A nanobody against a bacterial response regulator receiver domain

The starting design was a 114-residue nanobody modelled against a bacterial response regulator receiver domain-containing protein, lying across a strand, neighbouring helices and the tail.

Target: MSAEPPVIAIVDDEPRMRSALCRLLRVRGYAAVPFEDPALFLQTLETRKYGCVVLDLHMPEINGFDVLECVSRQAEMVPVIVITGHDQPGSAERVQRLGALVYLTKPVDEEPLLRAIEAALAPPGQTQDSQASEHPARES

Starting design: QVQLQESGGGLVQAGGSLRLSCAASGSISSKIWIGWYRQAPGKQREFVAISNSRNRRLAGSVKGRFTISRDNAKNTVYLQMNSLEPEDTAVYYCNVFLGSGEYWGQGTQVTVSA

Here is the predicted structure of the unmutated complex.
Amino acid sequence: MSAEPPVIAIVDDEPRMRSALCRLLRVRGYAAVPFEDPALFLQTLETRKYGCVVLDLHMPEINGFDVLECVSRQAEMVPVIVITGHDQPGSAERVQRLGALVYLTKPVDEEPLLRAIEAALAPPGQTQDSQASEHPARES
Amino acid sequence: QVQLQESGGGLVQAGGSLRLSCAASGSISSKIWIGWYRQAPGKQREFVAISNSRNRRLAGSVKGRFTISRDNAKNTVYLQMNSLEPEDTAVYYCNVFLGSGEYWGQGTQVTVSA
């Protein structure tokens, strides 16, 4: 297998934020692919593998929660880092219920974002199917 | 606001094992991701492991040697560290994002001698 760097999808309809995120990630050595249109991003999930997705909930024409729901239904769920310009009551809980790794508010600080990306790009842990000791209530 | 307290660090010989604990003040939903990071002297803090009730991710350098687990009844996350190497020497920190906030523990020292 080739040792290609993992690709980060950036789904945000605001061009300045999308460009800033791409620049930040590329300077740090990540491959970043911007998407203005979340529908186009979702179509690529059928044929492309991403290491993680940075998803903006603030997309006035397309509901970011619906995008997150689509991603969360994939057989191989890609980690999602959610960003939002407007933190409403219940949004963080809903995002987390859909399996997002983190929920960040704008303006997005560089360090928490990069930490979340590092965690998202890490390989999955040991299989749950092979160990009963991975049960959350009884781990020793 | 939440407080995190790490414990279980110490001095161990290479090849040995340690179990770190991270106790959280108050109840944290099982859906919330709780992670471990570490920082060696003169180096940047780096990711070690993260989990919620269903999913786990571990840094490639520790996968196969470390496991992460959680006891929701005790609000505690564990990092089982086996086959320790001198490169694992660091202060280990527990971390959680709760809502839009990020919280850290004080850290626990792990020292692995050759």
């Amino acid at each position: 297998m080739s040792a290609e760097p993992p690709v980060i999808a950036i789904v945000d309809d605001e061009p300045r934020m999308r460009s800033a995120l791409c620049r930040l990630l590329r300077v740090r050595g990540y491959a970043a692919v911007p998407f203005e249109d979340p529908a186009l991003f979702l179509q690529t999930l059928e044929t492309r593998k991403y290491g993680c997705v940075v998803l903006d909930l603030h997309m006035p024409e397309i509901n970011g929660f619906d995008v997150l729901e689509c991603v969360s239904r994939q057989a191989e769920m890609v980690p999602v880092i959610v960003i939002t310009g407007h933190d409403q009551p219940g949004s963080a809980e809903r995002v987390q219920r859909l399996g997002a790794l983190v929920y960040l508010t704008k303006p997005v600080d560089e360090e928490p974002l990069l930490r979340a990306i590092e965690a998202a790009l890490a390989p999955p842990g040991q299989t749950q199917d092979s160990q009963a000791s991975e049960h959350p209530a009884r781990e020793s | 606001q939440v407080q995190l307290q790490e414990s279980g660090g110490g001095l161990v010989q290479a090849g040995g094992s340690l179990r770190l604990s991270c106790a959280a003040s108050g109840s944290i939903s099982s859906k919330i991701w709780i992670g471990w990071y570490r920082q060696a002297p003169g180096k940047q803090r780096e990711f070690v492991a993260i989990s919620n009730s269903r999913n786990r991710r571990l840094a490639g350098s520790v996968k196969g040697r470390f496991t992460i687990s959680r006891d929701n009844a005790k609000n505690t996350v564990y990092l089982q560290m086996n086959s320790l190497e001198p490169e694992d020497t660091a202060v280990y920190y527990c971390n959680v994002f709760l809502g839009s906030g990020e919280y850290w523990g004080q850290g626990t020292q792990v020292t692995v001698s050759a």

Its CDR1 met target Gln96, Arg97 and Leu101, and CDR3 covered the target strand at Val102 to Leu104. The framework leaned on the target helix carrying Arg115, while CDR2 followed the tail. Numbering is sequential along each chain, not by an antibody scheme.

Every structure and binding outcome here came from computation rather than experiment. Each variant was built on and compared with the best design so far, called the reference.

The first variant put threonine in place of binder Ser100, which touched target Tyr103. Swapping in threonine was predicted to give a stronger binder, and this became the reference. Thr100 reached target Asp87 and Thr105 as well, probably helped by its extra methyl group, and binder Trp33 and Asn55 gained contact with target Met77.

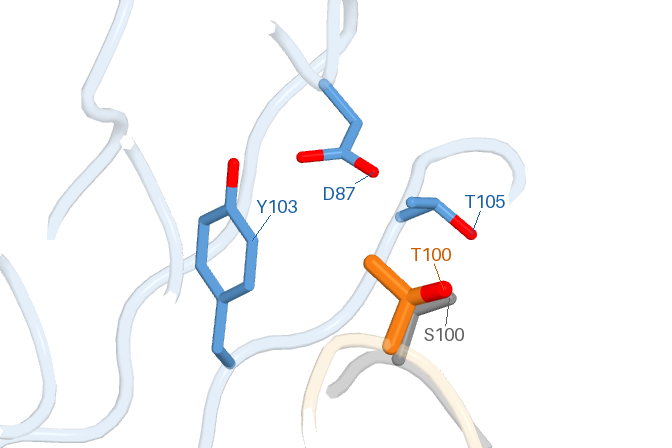
Threonine (orange) in place of binder Ser100 (gray), with target Asp87, Tyr103 and Thr105 (blue). Dashes in these pictures mark polar contacts in a single prediction; the description keeps to bonds found in a majority of the models.

Next came tyrosine in place of binder Phe97, which rested against target Val102, Leu104 and Pro112. Following this edit, the complex showed impaired predicted binding. The pose shifted, and Tyr97 hydrogen-bonded to target Gln96 and the Pro112 backbone. Burying a hydroxyl in this greasy patch may have cost more than those bonds repaid.

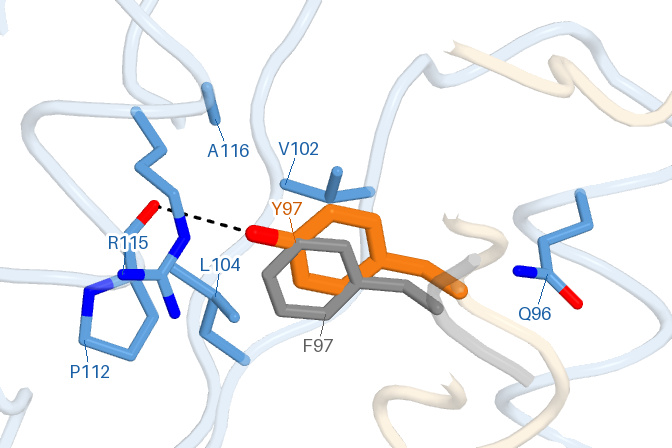
Tyrosine in place of binder Phe97, with target Gln96, Val102, Leu104 and Pro112.

Threonine in place of binder Ile32, which lay against target Gln96, was computed to be binding-neutral. Thr32 hydrogen-bonded to that glutamine in a shifted pose, perhaps offsetting lost contacts with target Met77 and the Arg115 backbone. Like all ties, it was not carried forward.

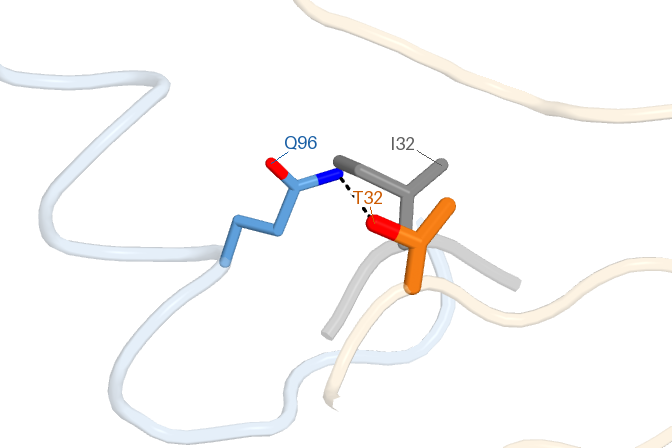
Threonine in place of binder Ile32, with target Gln96.

Tyrosine went in place of binder Gly99, which grazed target Ala92, Gln96 and Tyr103. The predicted effect on binding was strongly unfavorable. The ring lay against target Ala92 and Tyr103, but the binder moved and lost target Met77. CDR3 may need glycine's small size or flexibility here.

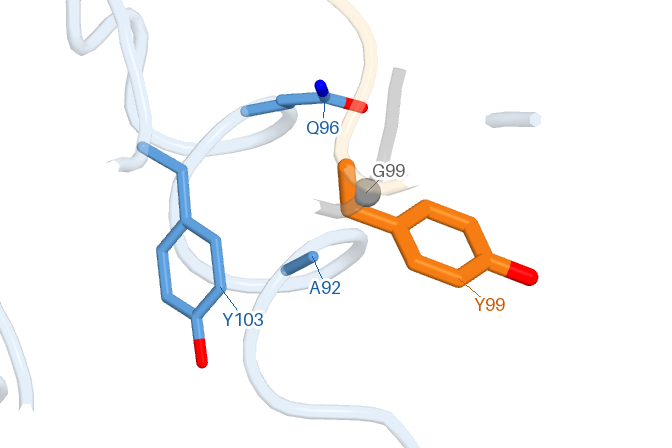
Tyrosine in place of binder Gly99, with target Ala92, Gln96 and Tyr103.

Binder Leu58 shared a backbone hydrogen bond with target Pro123 and touched Gly125. Aspartate in its place left an about equally good binder in the prediction. The backbone bond survived, which may explain why so different a side chain was tolerated.

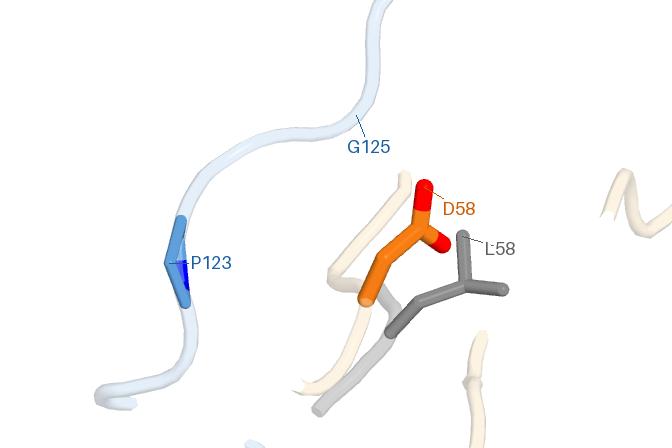
Aspartate in place of binder Leu58, with target Pro123 and Gly125.

With glutamate in place of binder Leu98, which only brushed target Gln96, the complex showed essentially unchanged predicted binding. Glu98 found no steady partner and contacts elsewhere were traded, suggesting that this side chain contributed little.

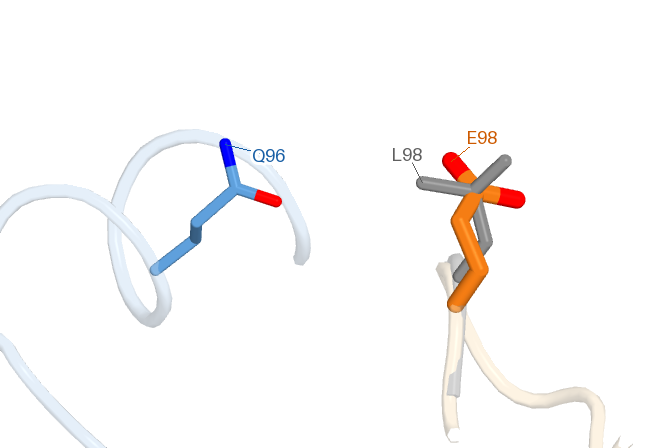
Glutamate in place of binder Leu98, with target Gln96.

In the reference, binder Arg56 held target Gly125 through a hydrogen bond between backbones. Serine in its place was predicted to be binding-neutral. Ser56 kept the bond, so arginine's length and charge appeared dispensable.

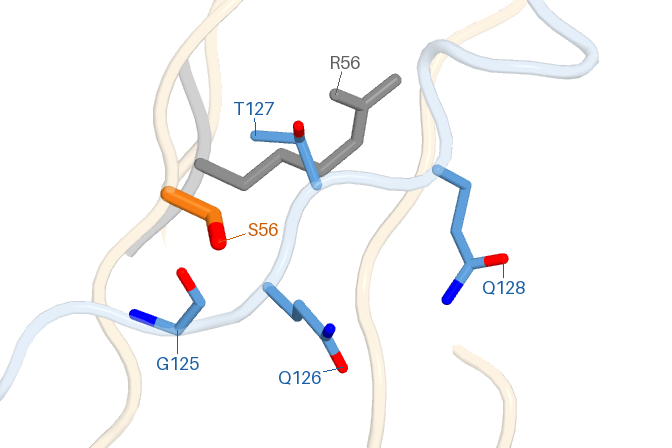
Serine in place of binder Arg56, with target Gly125 to Gln128.

Threonine was then tried in place of the same Arg56, beside target Gly125. Its computed effect on binding was strongly unfavorable. The backbone bond persisted, but the pose shifted, gaining bonds to target Thr105 while binder Trp33 lost target Met77 and Gly99. Since serine was tolerated, threonine's branching close to the backbone may have been responsible.

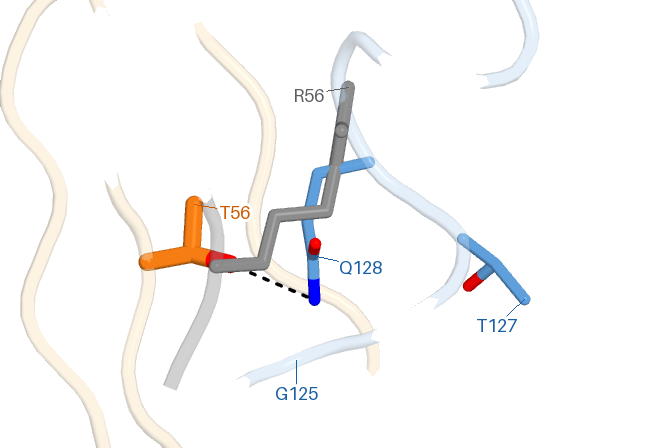
Threonine in place of binder Arg56, with target Gly125, Thr127 and Gln128.

Binder Arg57 lay against target Pro79, Ala122 and Pro124 and hydrogen-bonded to the backbone of Ala120 and Ala122. Swapping in aspartate was predicted to leave a far weaker binder. No reliable pose emerged. A short, negative side chain probably could not replace arginine's reach or its hydrogen bonds to backbone carbonyls.

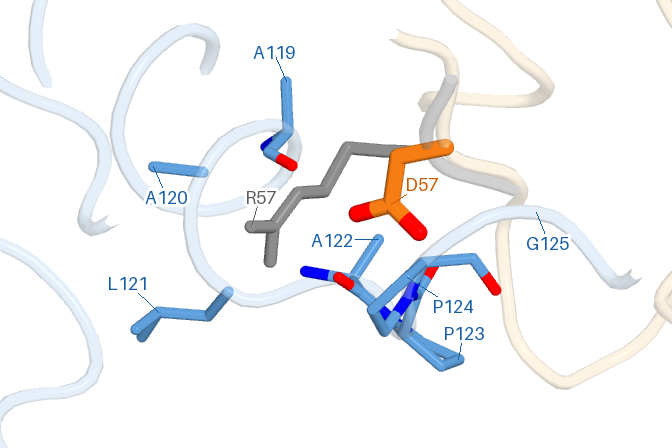
Aspartate in place of binder Arg57, overlaid on the reference pose, with target Ala119 to Gly125.

One variant combined tryptophan in place of binder Arg56, bonded to target Gly125, with alanine in place of binder Leu98, near target Gln96. Following these edits, modelled binding was severely impaired. Trp56 kept the bond and reached target Ala132, while Ala98 had no lasting contact. The pose shifted, rearranging CDR1's contacts. Tryptophan's bulk may have moved the binder, but neither edit was tested alone.

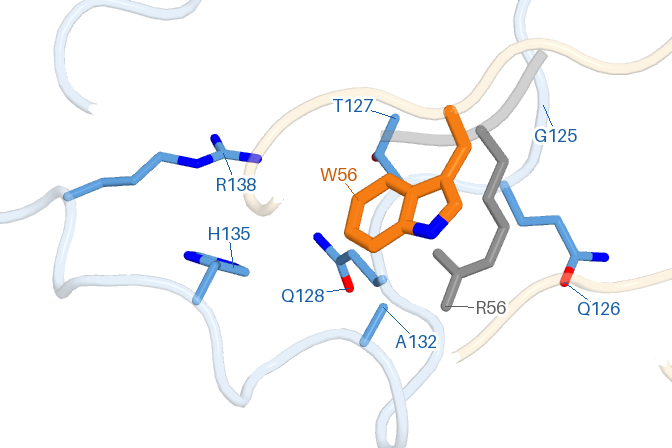
Tryptophan in place of binder Arg56, with target Gly125 to Gln128 and Ala132.

Aspartate in place of binder Glu102, the salt-bridge partner of target Arg115, was a predicted loss for binding. The bridge remained, but binder Tyr37 lost its bond to that arginine's backbone, and binder Thr100 left target Tyr103. The shorter side chain may have held the bridge at its neighbours' expense.

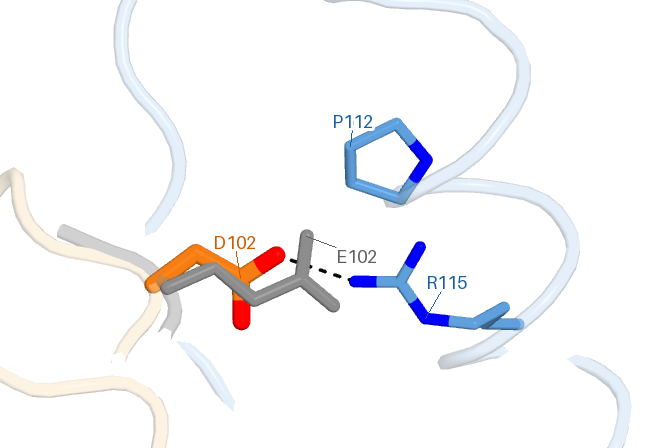
Aspartate in place of binder Glu102, with target Pro112 and Arg115.

Tryptophan went in place of binder Arg57, which bonded to the target backbone at Ala120 and Ala122. The predicted effect on binding was heavily unfavorable, and the binder could not be placed with confidence. A large, rigid ring apparently could not stand in for a flexible, positive hydrogen-bond donor.

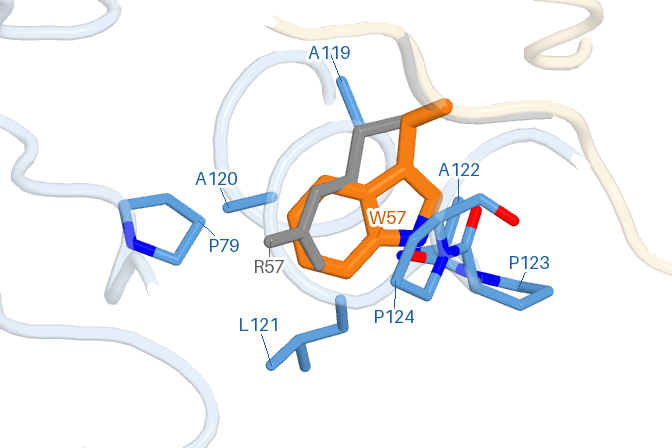
Tryptophan in place of binder Arg57, overlaid on the reference pose, with target Pro79 and Ala119 to Pro124.

Another variant put valine in place of both binder Trp33, which contacted target Met77, Gly99 and Leu101, and binder Phe97, which covered target Val102, Leu104 and Pro112. The swaps were predicted to leave a much weaker binder. Both valines only skimmed the target, and the pose shifted. Lost aromatic surface was the likely cause, though each edit's share was unknown.

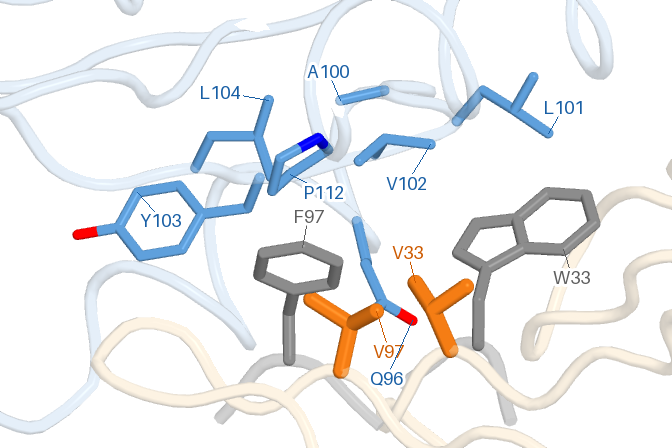
Valines in place of binder Trp33 and Phe97, with target Gln96, Ala100 to Leu104 and Pro112.

Alanine in place of binder Arg56 was paired with tyrosine in place of binder Leu58, at positions bonded to target Gly125 and Pro123 respectively. The complex showed improved predicted binding, and this variant became the reference. Both backbone bonds survived a shift in pose, Ala56 touched target Thr127, and Tyr58 hydrogen-bonded to the backbone of target Gln126. Binder Ile68 also bonded to target Thr127. The pair probably fitted the tail better, though neither edit could be credited alone.

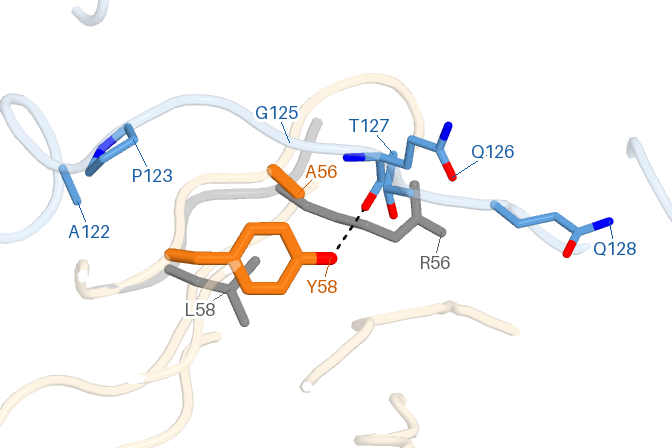
Alanine and tyrosine in place of binder Arg56 and Leu58, with target Pro123 and Gly125 to Gln128.

Aspartate in place of binder Arg54, which lightly touched target Thr127, was a computed gain for binding and was carried forward. Asp54 made no steady contact, and binder Ile68 lost its bond to target Thr127, so the contacts did not explain the gain.

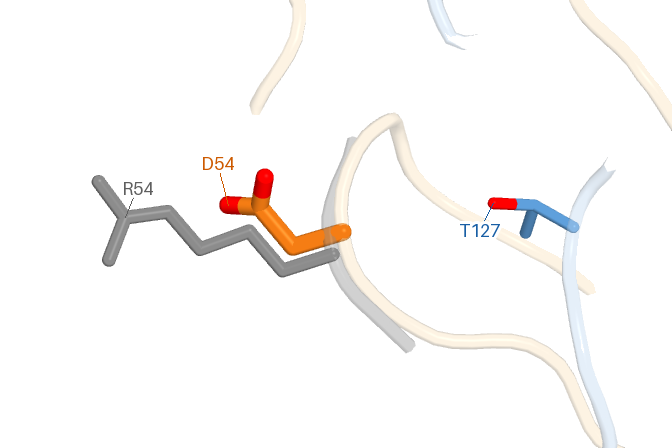
Aspartate in place of binder Arg54, with target Thr127.

Leucine went in place of both binder Ala56, which contacted target Gly125 and Thr127, and binder Arg57, which held target Pro79 and the start of the tail. The predicted effect on binding was unfavorable. The binder adopted a different pose, with Leu57 on target Asp66 and Leu56 lacking a steady partner. Losing arginine's bonds was a plausible cause, but the edits were not separated.

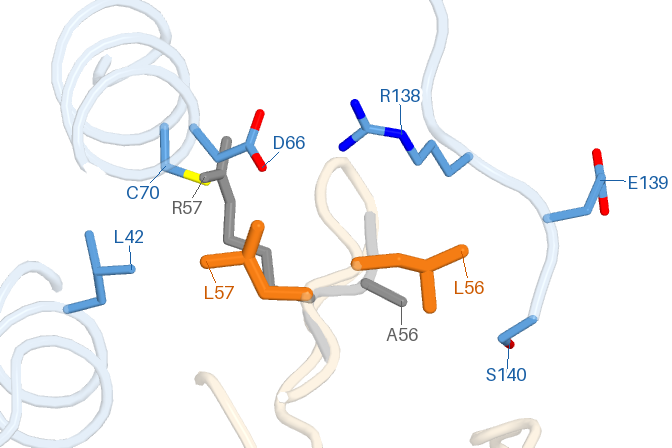
Leucines in place of binder Ala56 and Arg57, with the reference overlaid on the new pose and target Leu42, Asp66 and Cys70.

The best design overall carried Asp54, Ala56, Tyr58 and Thr100. It was predicted to bind far better than the start, with a confidently modelled interface.

Final design: QVQLQESGGGLVQAGGSLRLSCAASGSISSKIWIGWYRQAPGKQREFVAISNSDNARYAGSVKGRFTISRDNAKNTVYLQMNSLEPEDTAVYYCNVFLGTGEYWGQGTQVTVSA

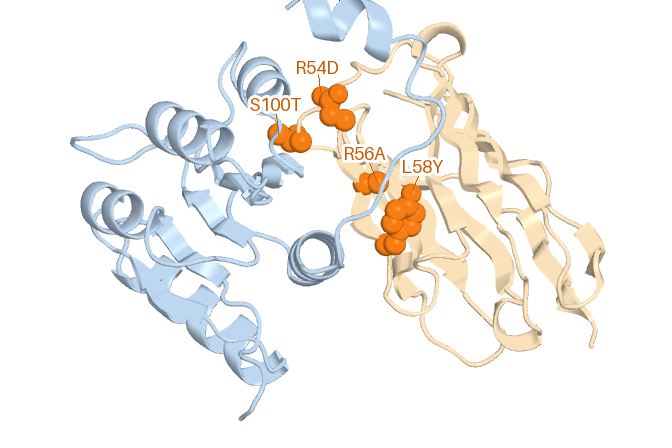
The final complex, with the target pale blue, the binder pale orange and side chains that differ from the start as orange spheres.

The predictions favored a binder that held the target's strand, helix and tail together. On the binder, that meant aromatic Trp33 and Phe97 over hydrophobic patches, glycine at 99, threonine at 100 beside the strand, and glutamate at 102 reaching target Arg115. Along the tail, they favored binder Arg57 bonding to the target backbone, flanked by alanine at 56 and tyrosine at 58, with aspartate at 54 for reasons unclear. They disfavored replacing binder Arg57, threonine at 56, a hydroxyl on the ring at 97, bulk at 99, a shorter acid at 102, and shrinking both aromatic residues together.